Substitutions in an antibody Fv modelled against Avd

The starting design is an antibody Fv that sits against a helical face of Avd, a diversity-generating retroelement protein from a Candidatus Saccharibacteria bacterium.

Target: MATTSSAKTASDELLIHTKMVDFLAWLFPILNTFPKNQRMVMCQQISNSALDCLRLIVSARNARSPSKRSSLLFELNVELEVLRKLLSVAHTIGFLNAKRTENGMKQLLELGKMCGGWIKRYDQA

Starting design: VH: EVQLVESGGGLVQPGGSLRLSCAASGYDLDVHFINWVRQAPGKGLEWVGMILRLNGLTRYNQKFKDRFTISVDKSKNTLYLQMNSLRAEDTAVYYCARFKYMEDEDDADYWGQGTLVTVSS VL: DIQMTQSPSSLSASVGDRVTITCRASKTVDNDLAWYQQKPGKAPKLLIYSASSLQSGVPSRFSGSGSGTDFTLTISSLQPEDFATYYCQQLWSTPYTFGQGTKVEIK

Residues are numbered sequentially along each chain, not by an antibody scheme. All structures and binding outcomes are computed, not measured.

The heavy chain supplies the starting contacts. Its first binding loop covers target Glu102 and neighbouring residues, its second reaches target Ser88, His91 and Met105, and its third lies around target Lys99. Each step modifies the template, the best design up to that point.

Step 1. Heavy leucine 54 to proline is paired with heavy arginine 59 to serine. Leu54 rests against target Met105, and Arg59 hydrogen-bonds to target His91. With both substitutions present, the binder's predicted hold loosens. Pro54 has no lasting contact, Ser59 only grazes His91, and heavy Asn55 loses its bond to target Ser88. New contacts around target Ala98 apparently cannot compensate for the shorter side chains.

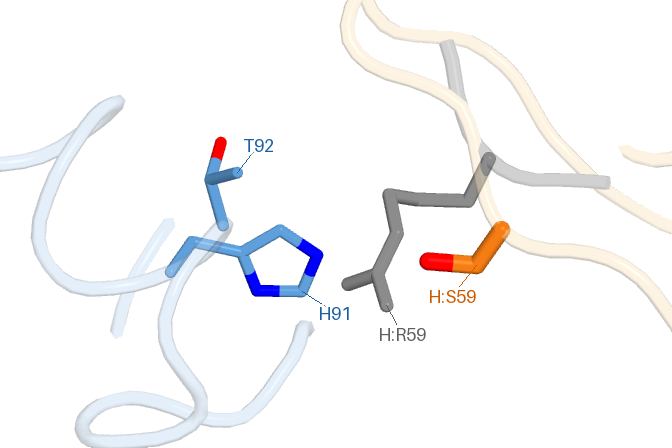
Heavy arginine 59 to serine near target His91 and Thr92, with the old side chain gray, the new one orange and target residues blue. Each close-up shows one of several predicted models, with close polar atoms joined by dashes; a bond that most other predictions lack is treated as absent in the text.

Step 2. The substitutions are heavy leucine 57 to asparagine and heavy tyrosine 101 to alanine. Leu57 touches target Ser88 and His91, while Tyr101 covers target Ala98, Lys99 and Glu102. Predicted affinity is greatly diminished versus the template. The variant cannot be placed reliably, possibly because both changes remove nonpolar surface.

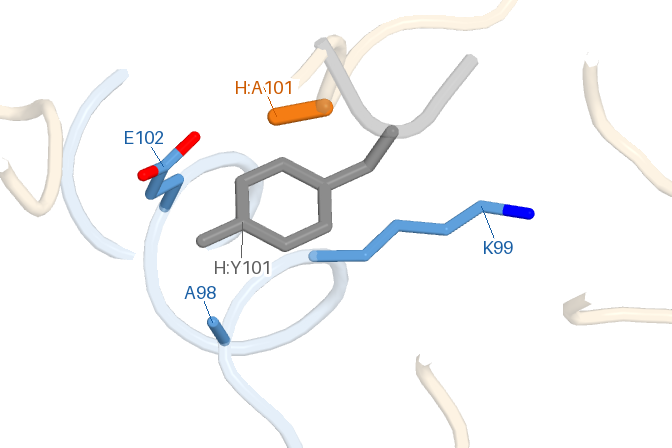
Heavy tyrosine 101 to alanine beside target Ala98, Lys99 and Glu102.

Step 3. Consider heavy asparagine 55 to glutamine, arginine 59 to tyrosine, tyrosine 101 to arginine and aspartate 104 to asparagine. Asn55 and Arg59 hydrogen-bond to target Ser88 and His91 respectively, Tyr101 lies against target Lys99, and Asp104 has no stable partner. Relative to the template, computed affinity is sharply lowered. No dependable pose emerges. Added positive charge near the target's lysines may contribute, but no substitution is isolated.

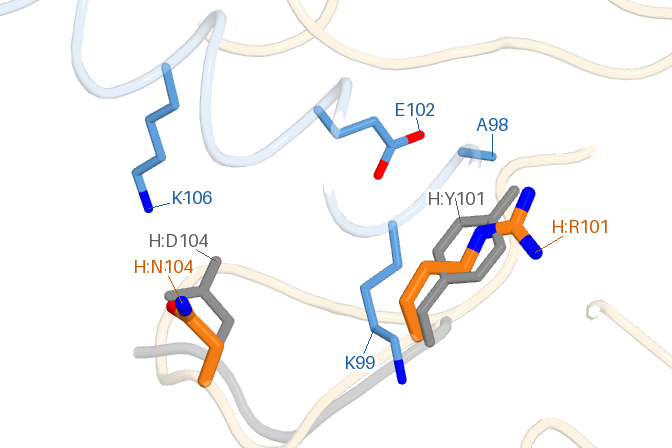
Heavy tyrosine 101 to arginine and aspartate 104 to asparagine, laid onto the template's pose near target Lys99, Glu102 and Lys106.

Step 4. Heavy leucine 52 to arginine accompanies heavy aspartate 104 to asparagine. Only Leu52 has a regular partner, target Met105. For this variant, predicted affinity declines steeply. Its position on the target is uncertain; a long, charged side chain plausibly suits the methionine poorly, although Asn104 could also matter.

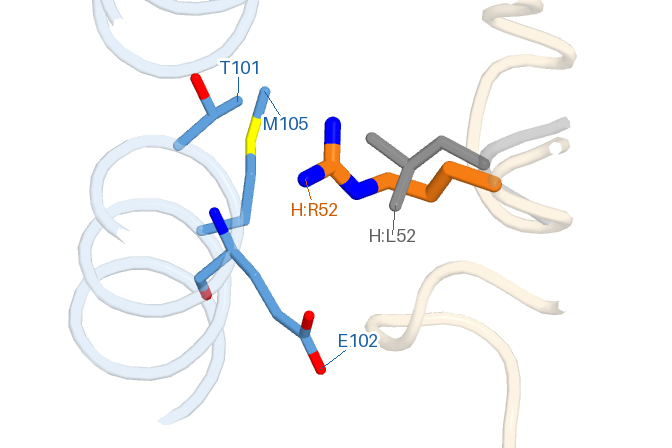
Heavy leucine 52 to arginine near target Thr101, Glu102 and Met105.

Step 5. Heavy valine 31 to tyrosine comes with heavy tyrosine 101 to leucine. Val31 meets target Met105, Lys106 and Leu109, and Tyr101 meets target Ala98, Lys99 and Glu102. Given this pair, the modelled hold tightens, and the variant becomes the template. Both new residues keep the same partners, while heavy Met102 shifts from target Lys99 to Glu102. A better fit is a possible reason, though the contacts do not show which substitution provides it.

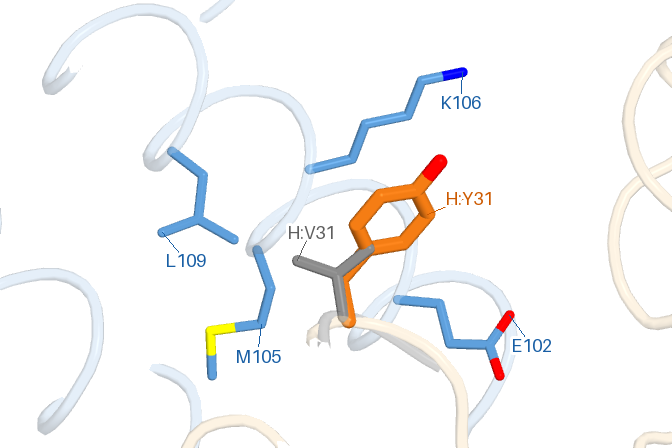
Heavy valine 31 to tyrosine against target Met105, Lys106 and Leu109.

Step 6. Heavy methionine 50 to leucine alters a residue that only brushes target His91 and Ala98. Expected affinity is diminished versus the template. Leu50 makes no lasting contact and heavy Met102 changes partners, while heavy Asp106 gains a salt bridge to target Lys106. The branched leucine may disturb loop packing, but the contacts give no clear explanation.

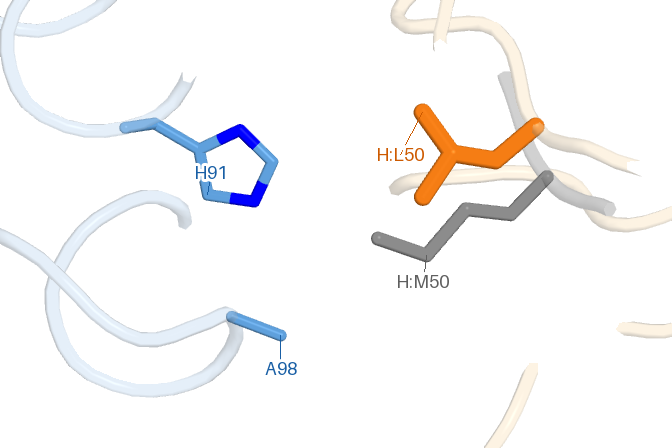
Heavy methionine 50 to leucine near target His91 and Ala98.

Step 7. Consider heavy phenylalanine 33 to tyrosine. Phe33 nestles among target His91, Ala98, Thr101 and Glu102, with a backbone hydrogen bond to Glu102. Predicted affinity is greatly lowered, and the complex has no trustworthy arrangement. Since only a hydroxyl is added, the site probably lacks room or a polar partner for it.

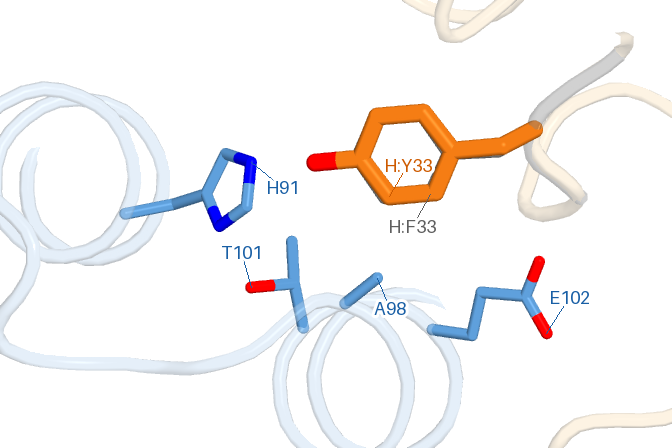
Heavy phenylalanine 33 to tyrosine among target His91, Ala98, Thr101 and Glu102.

Step 8. Heavy leucine 54 to phenylalanine joins heavy aspartate 104 to phenylalanine. In this template, Leu54 touches target Met105 and Leu109, and Asp104 forms a salt bridge with target Lys106. For the double variant, computed affinity falls sharply. No reliable pose is found. Crowding by the rings or loss of the charge pair could be responsible.

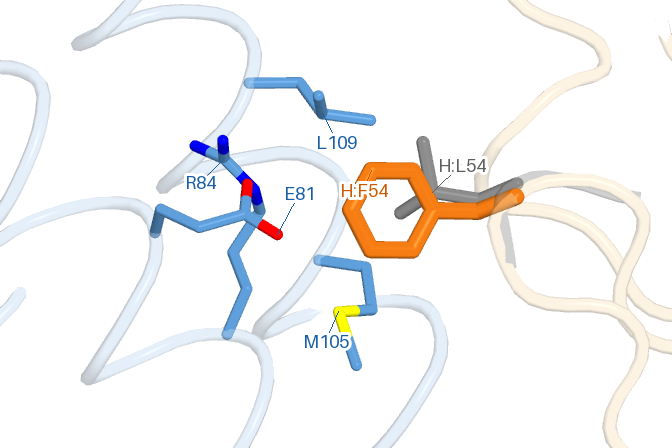
Heavy leucine 54 to phenylalanine near target Arg84, Met105 and Leu109.

Step 9. Heavy asparagine 55 to aspartate puts a charge on the residue that hydrogen-bonds to target Ser88. With aspartate present, the predicted hold tightens, and this design becomes the template. The Ser88 bond persists, although heavy Asp104 loses its salt bridge. Aspartate keeps nearly the same shape, and its negative charge probably complements nearby target Arg84 and Lys85.

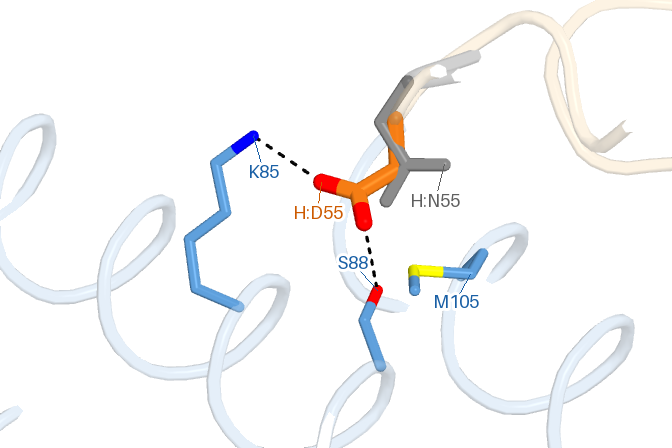
Heavy asparagine 55 to aspartate beside target Lys85 and Ser88.

Step 10. The substitutions are heavy tyrosine 31 to glycine and heavy leucine 101 to phenylalanine. Tyr31 covers target Met105, Lys106 and Leu109; Leu101 covers target Ala98, Lys99 and Glu102. Modelled affinity is diminished versus the template. Gly31 scarcely reaches the helix, Phe101 gives up Glu102, and heavy Leu54 leaves Met105. Reduced packing at either site could explain the decline.

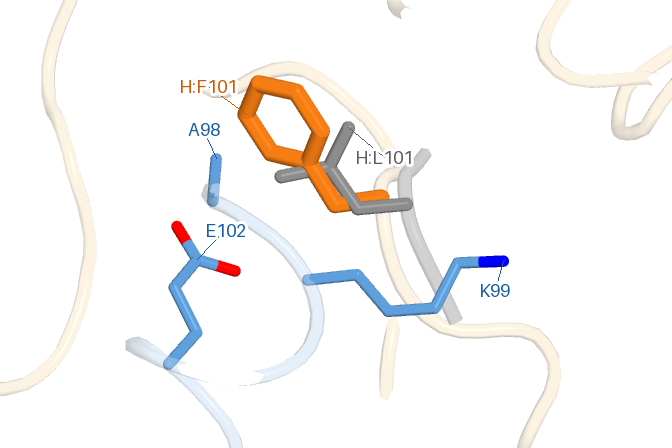
Heavy leucine 101 to phenylalanine beside target Ala98, Lys99 and Glu102.

Step 11. Consider heavy tyrosine 31 to valine alone, restoring the original residue opposite target Met105, Lys106 and Leu109. Predicted affinity is neither clearly raised nor lowered, so the template keeps Tyr31. Valine reaches the same partners. The ring therefore seems dispensable, which points to Leu101 as the likelier source of the gain in step 5.

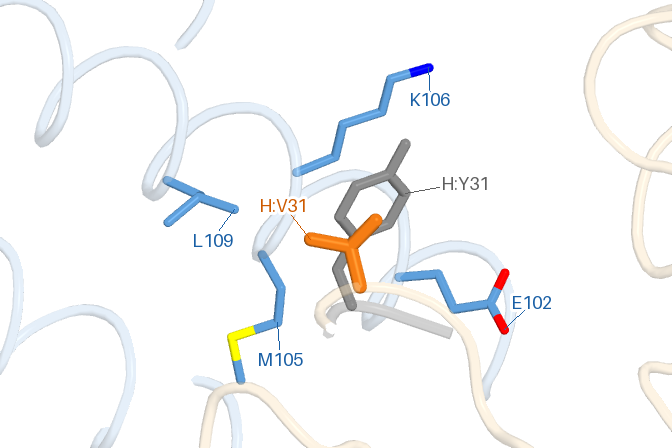
Heavy tyrosine 31 to valine against target Met105, Lys106 and Leu109.

Step 12. This step combines heavy aspartate 30 to threonine, phenylalanine 33 to leucine, leucine 54 to alanine and aspartate 55 to asparagine. Asp30 skims target Leu109, Phe33 sits between target His91 and Glu102, Leu54 touches target Met105 and Leu109, and Asp55 bonds to target Ser88. For this variant, expected affinity declines steeply. Its placement is unresolved. Smaller nonpolar side chains and reversal of step 9 may all contribute.

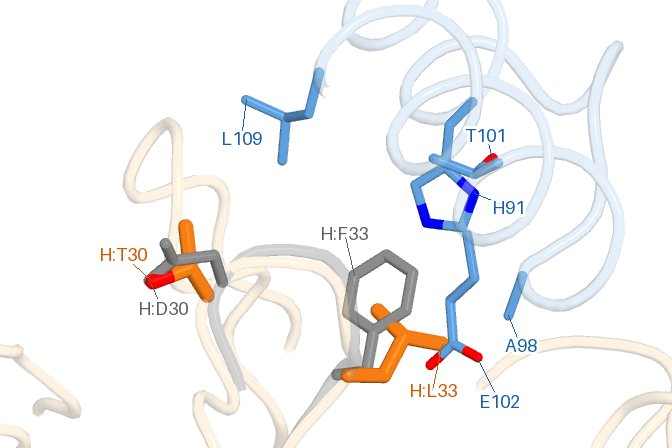
Heavy phenylalanine 33 to leucine and aspartate 30 to threonine, laid onto the template's pose near target His91, Glu102 and Leu109.

Step 13. Heavy tyrosine 31 to valine, opposite target Met105, Lys106 and Leu109, is paired with light tryptophan 92 to asparagine, at a position without steady contact. With both present, the predicted hold stays about the same, and the template stands. Val31 keeps its partners and Asn92 gains none, suggesting that neither ring is needed. Heavy Asp55 trades target Ser88 for a salt bridge to Arg84 and contact with Lys85.

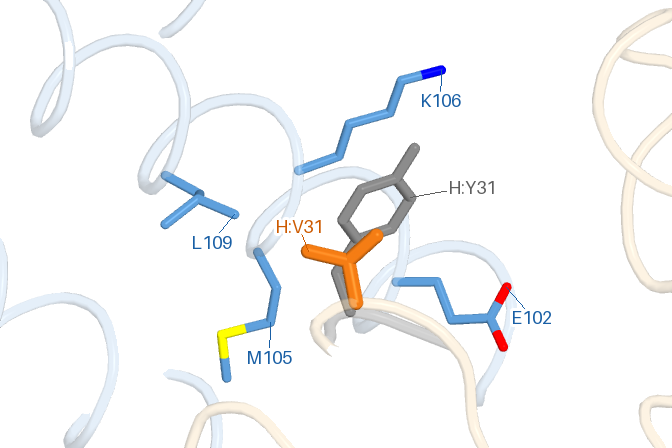
Heavy tyrosine 31 to valine beside target Glu102, Met105, Lys106 and Leu109.

Step 14. Heavy tyrosine 31 to valine and light tryptophan 92 to asparagine are joined by heavy arginine 53 to proline and heavy aspartate 109 to glutamate. Only Tyr31 consistently touches the target, at Met105, Lys106 and Leu109. Computed affinity is improved over the template, and all four substitutions are carried forward. Val31 keeps those contacts, heavy Asp30 meets target Leu109, and heavy Asp106 pairs with target Lys106. Comparison with step 13 implicates Pro53, Glu109 or both. Neither engages the target, so the effect is probably indirect, perhaps through loop shape or reduced positive charge.

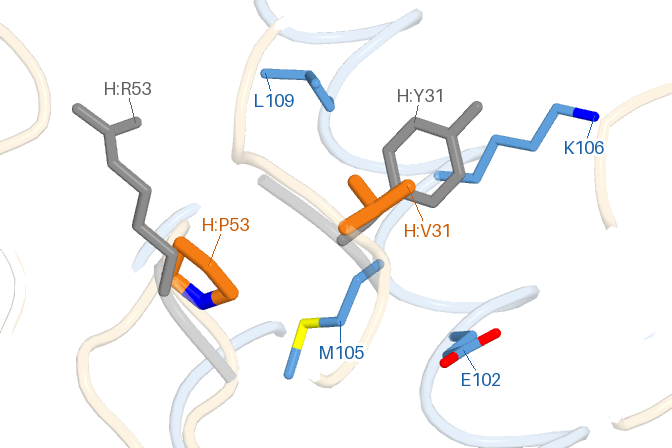
Heavy tyrosine 31 to valine and arginine 53 to proline, with target Glu102, Met105, Lys106 and Leu109.

Step 15. Consider heavy valine 31 to glutamine with heavy phenylalanine 33 to histidine. Val31 touches target Met105, Lys106 and Leu109; Phe33 touches target His91, Ala98, Thr101 and Glu102. Relative to the template, predicted affinity is greatly lowered. Gln31 retains only Leu109. His33 adds a hydrogen bond to Glu102 but loses His91 and Thr101, and heavy Asp55 loses its salt bridge to target Lys85. The new bond seems a poor exchange for nonpolar packing.

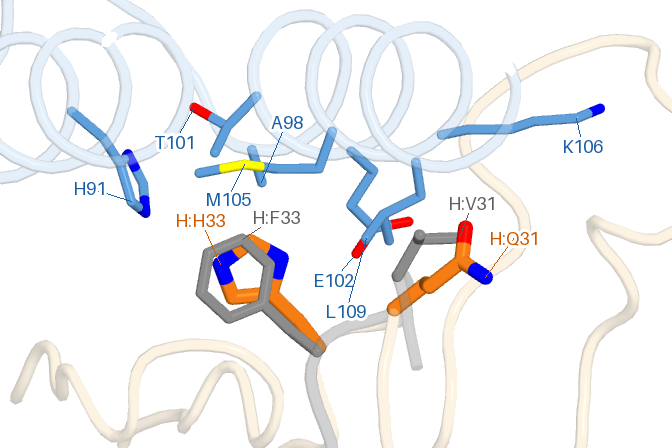
Heavy phenylalanine 33 to histidine and valine 31 to glutamine along target His91, Glu102, Met105 and Leu109.

The best design comes from step 14, with a confidently modelled interface and predicted binding far better than the start. It carries heavy Pro53, Asp55, Leu101 and Glu109, plus light Asn92.

Final design: VH: EVQLVESGGGLVQPGGSLRLSCAASGYDLDVHFINWVRQAPGKGLEWVGMILPLDGLTRYNQKFKDRFTISVDKSKNTLYLQMNSLRAEDTAVYYCARFKLMEDEDDAEYWGQGTLVTVSS VL: DIQMTQSPSSLSASVGDRVTITCRASKTVDNDLAWYQQKPGKAPKLLIYSASSLQSGVPSRFSGSGSGTDFTLTISSLQPEDFATYYCQQLNSTPYTFGQGTKVEIK

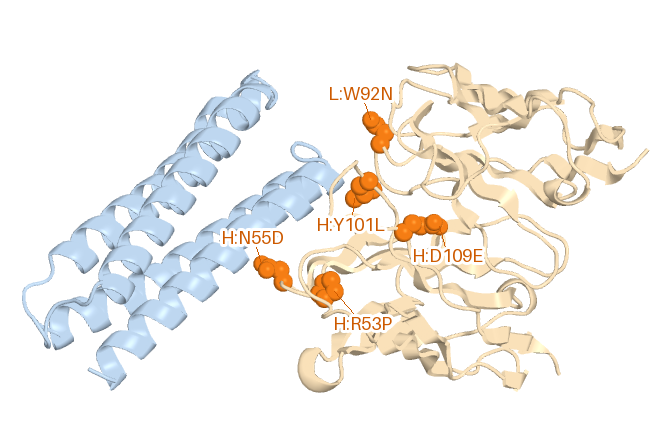
The final complex, with the target pale blue, the binder pale orange and side chains that differ from the start as orange spheres.

Against Avd, the predictions favor a nonpolar centre bordered by acidic residues. Heavy Phe33 occupies the site between target His91 and Glu102. Valine or tyrosine at heavy 31, with heavy Leu52 and Leu54, covers the patch around target Met105 and Leu109. Leucine appears best of the residues tried at heavy 101, beside target Ala98 and Lys99, while heavy Leu57 and Arg59 attend target His91. At the border, heavy Asp55 pairs with target Arg84 and Lys85, heavy Asp106 with target Lys106, and light Asp32 with target Lys99.

The predictions disfavor tyrosine at heavy 33 and leucine at heavy 50, each tested alone. Less certainly, because the evidence comes from combined substitutions, they argue against other replacements of heavy Phe33, stripping away the nonpolar contacts, or introducing arginine at heavy 52 or 101.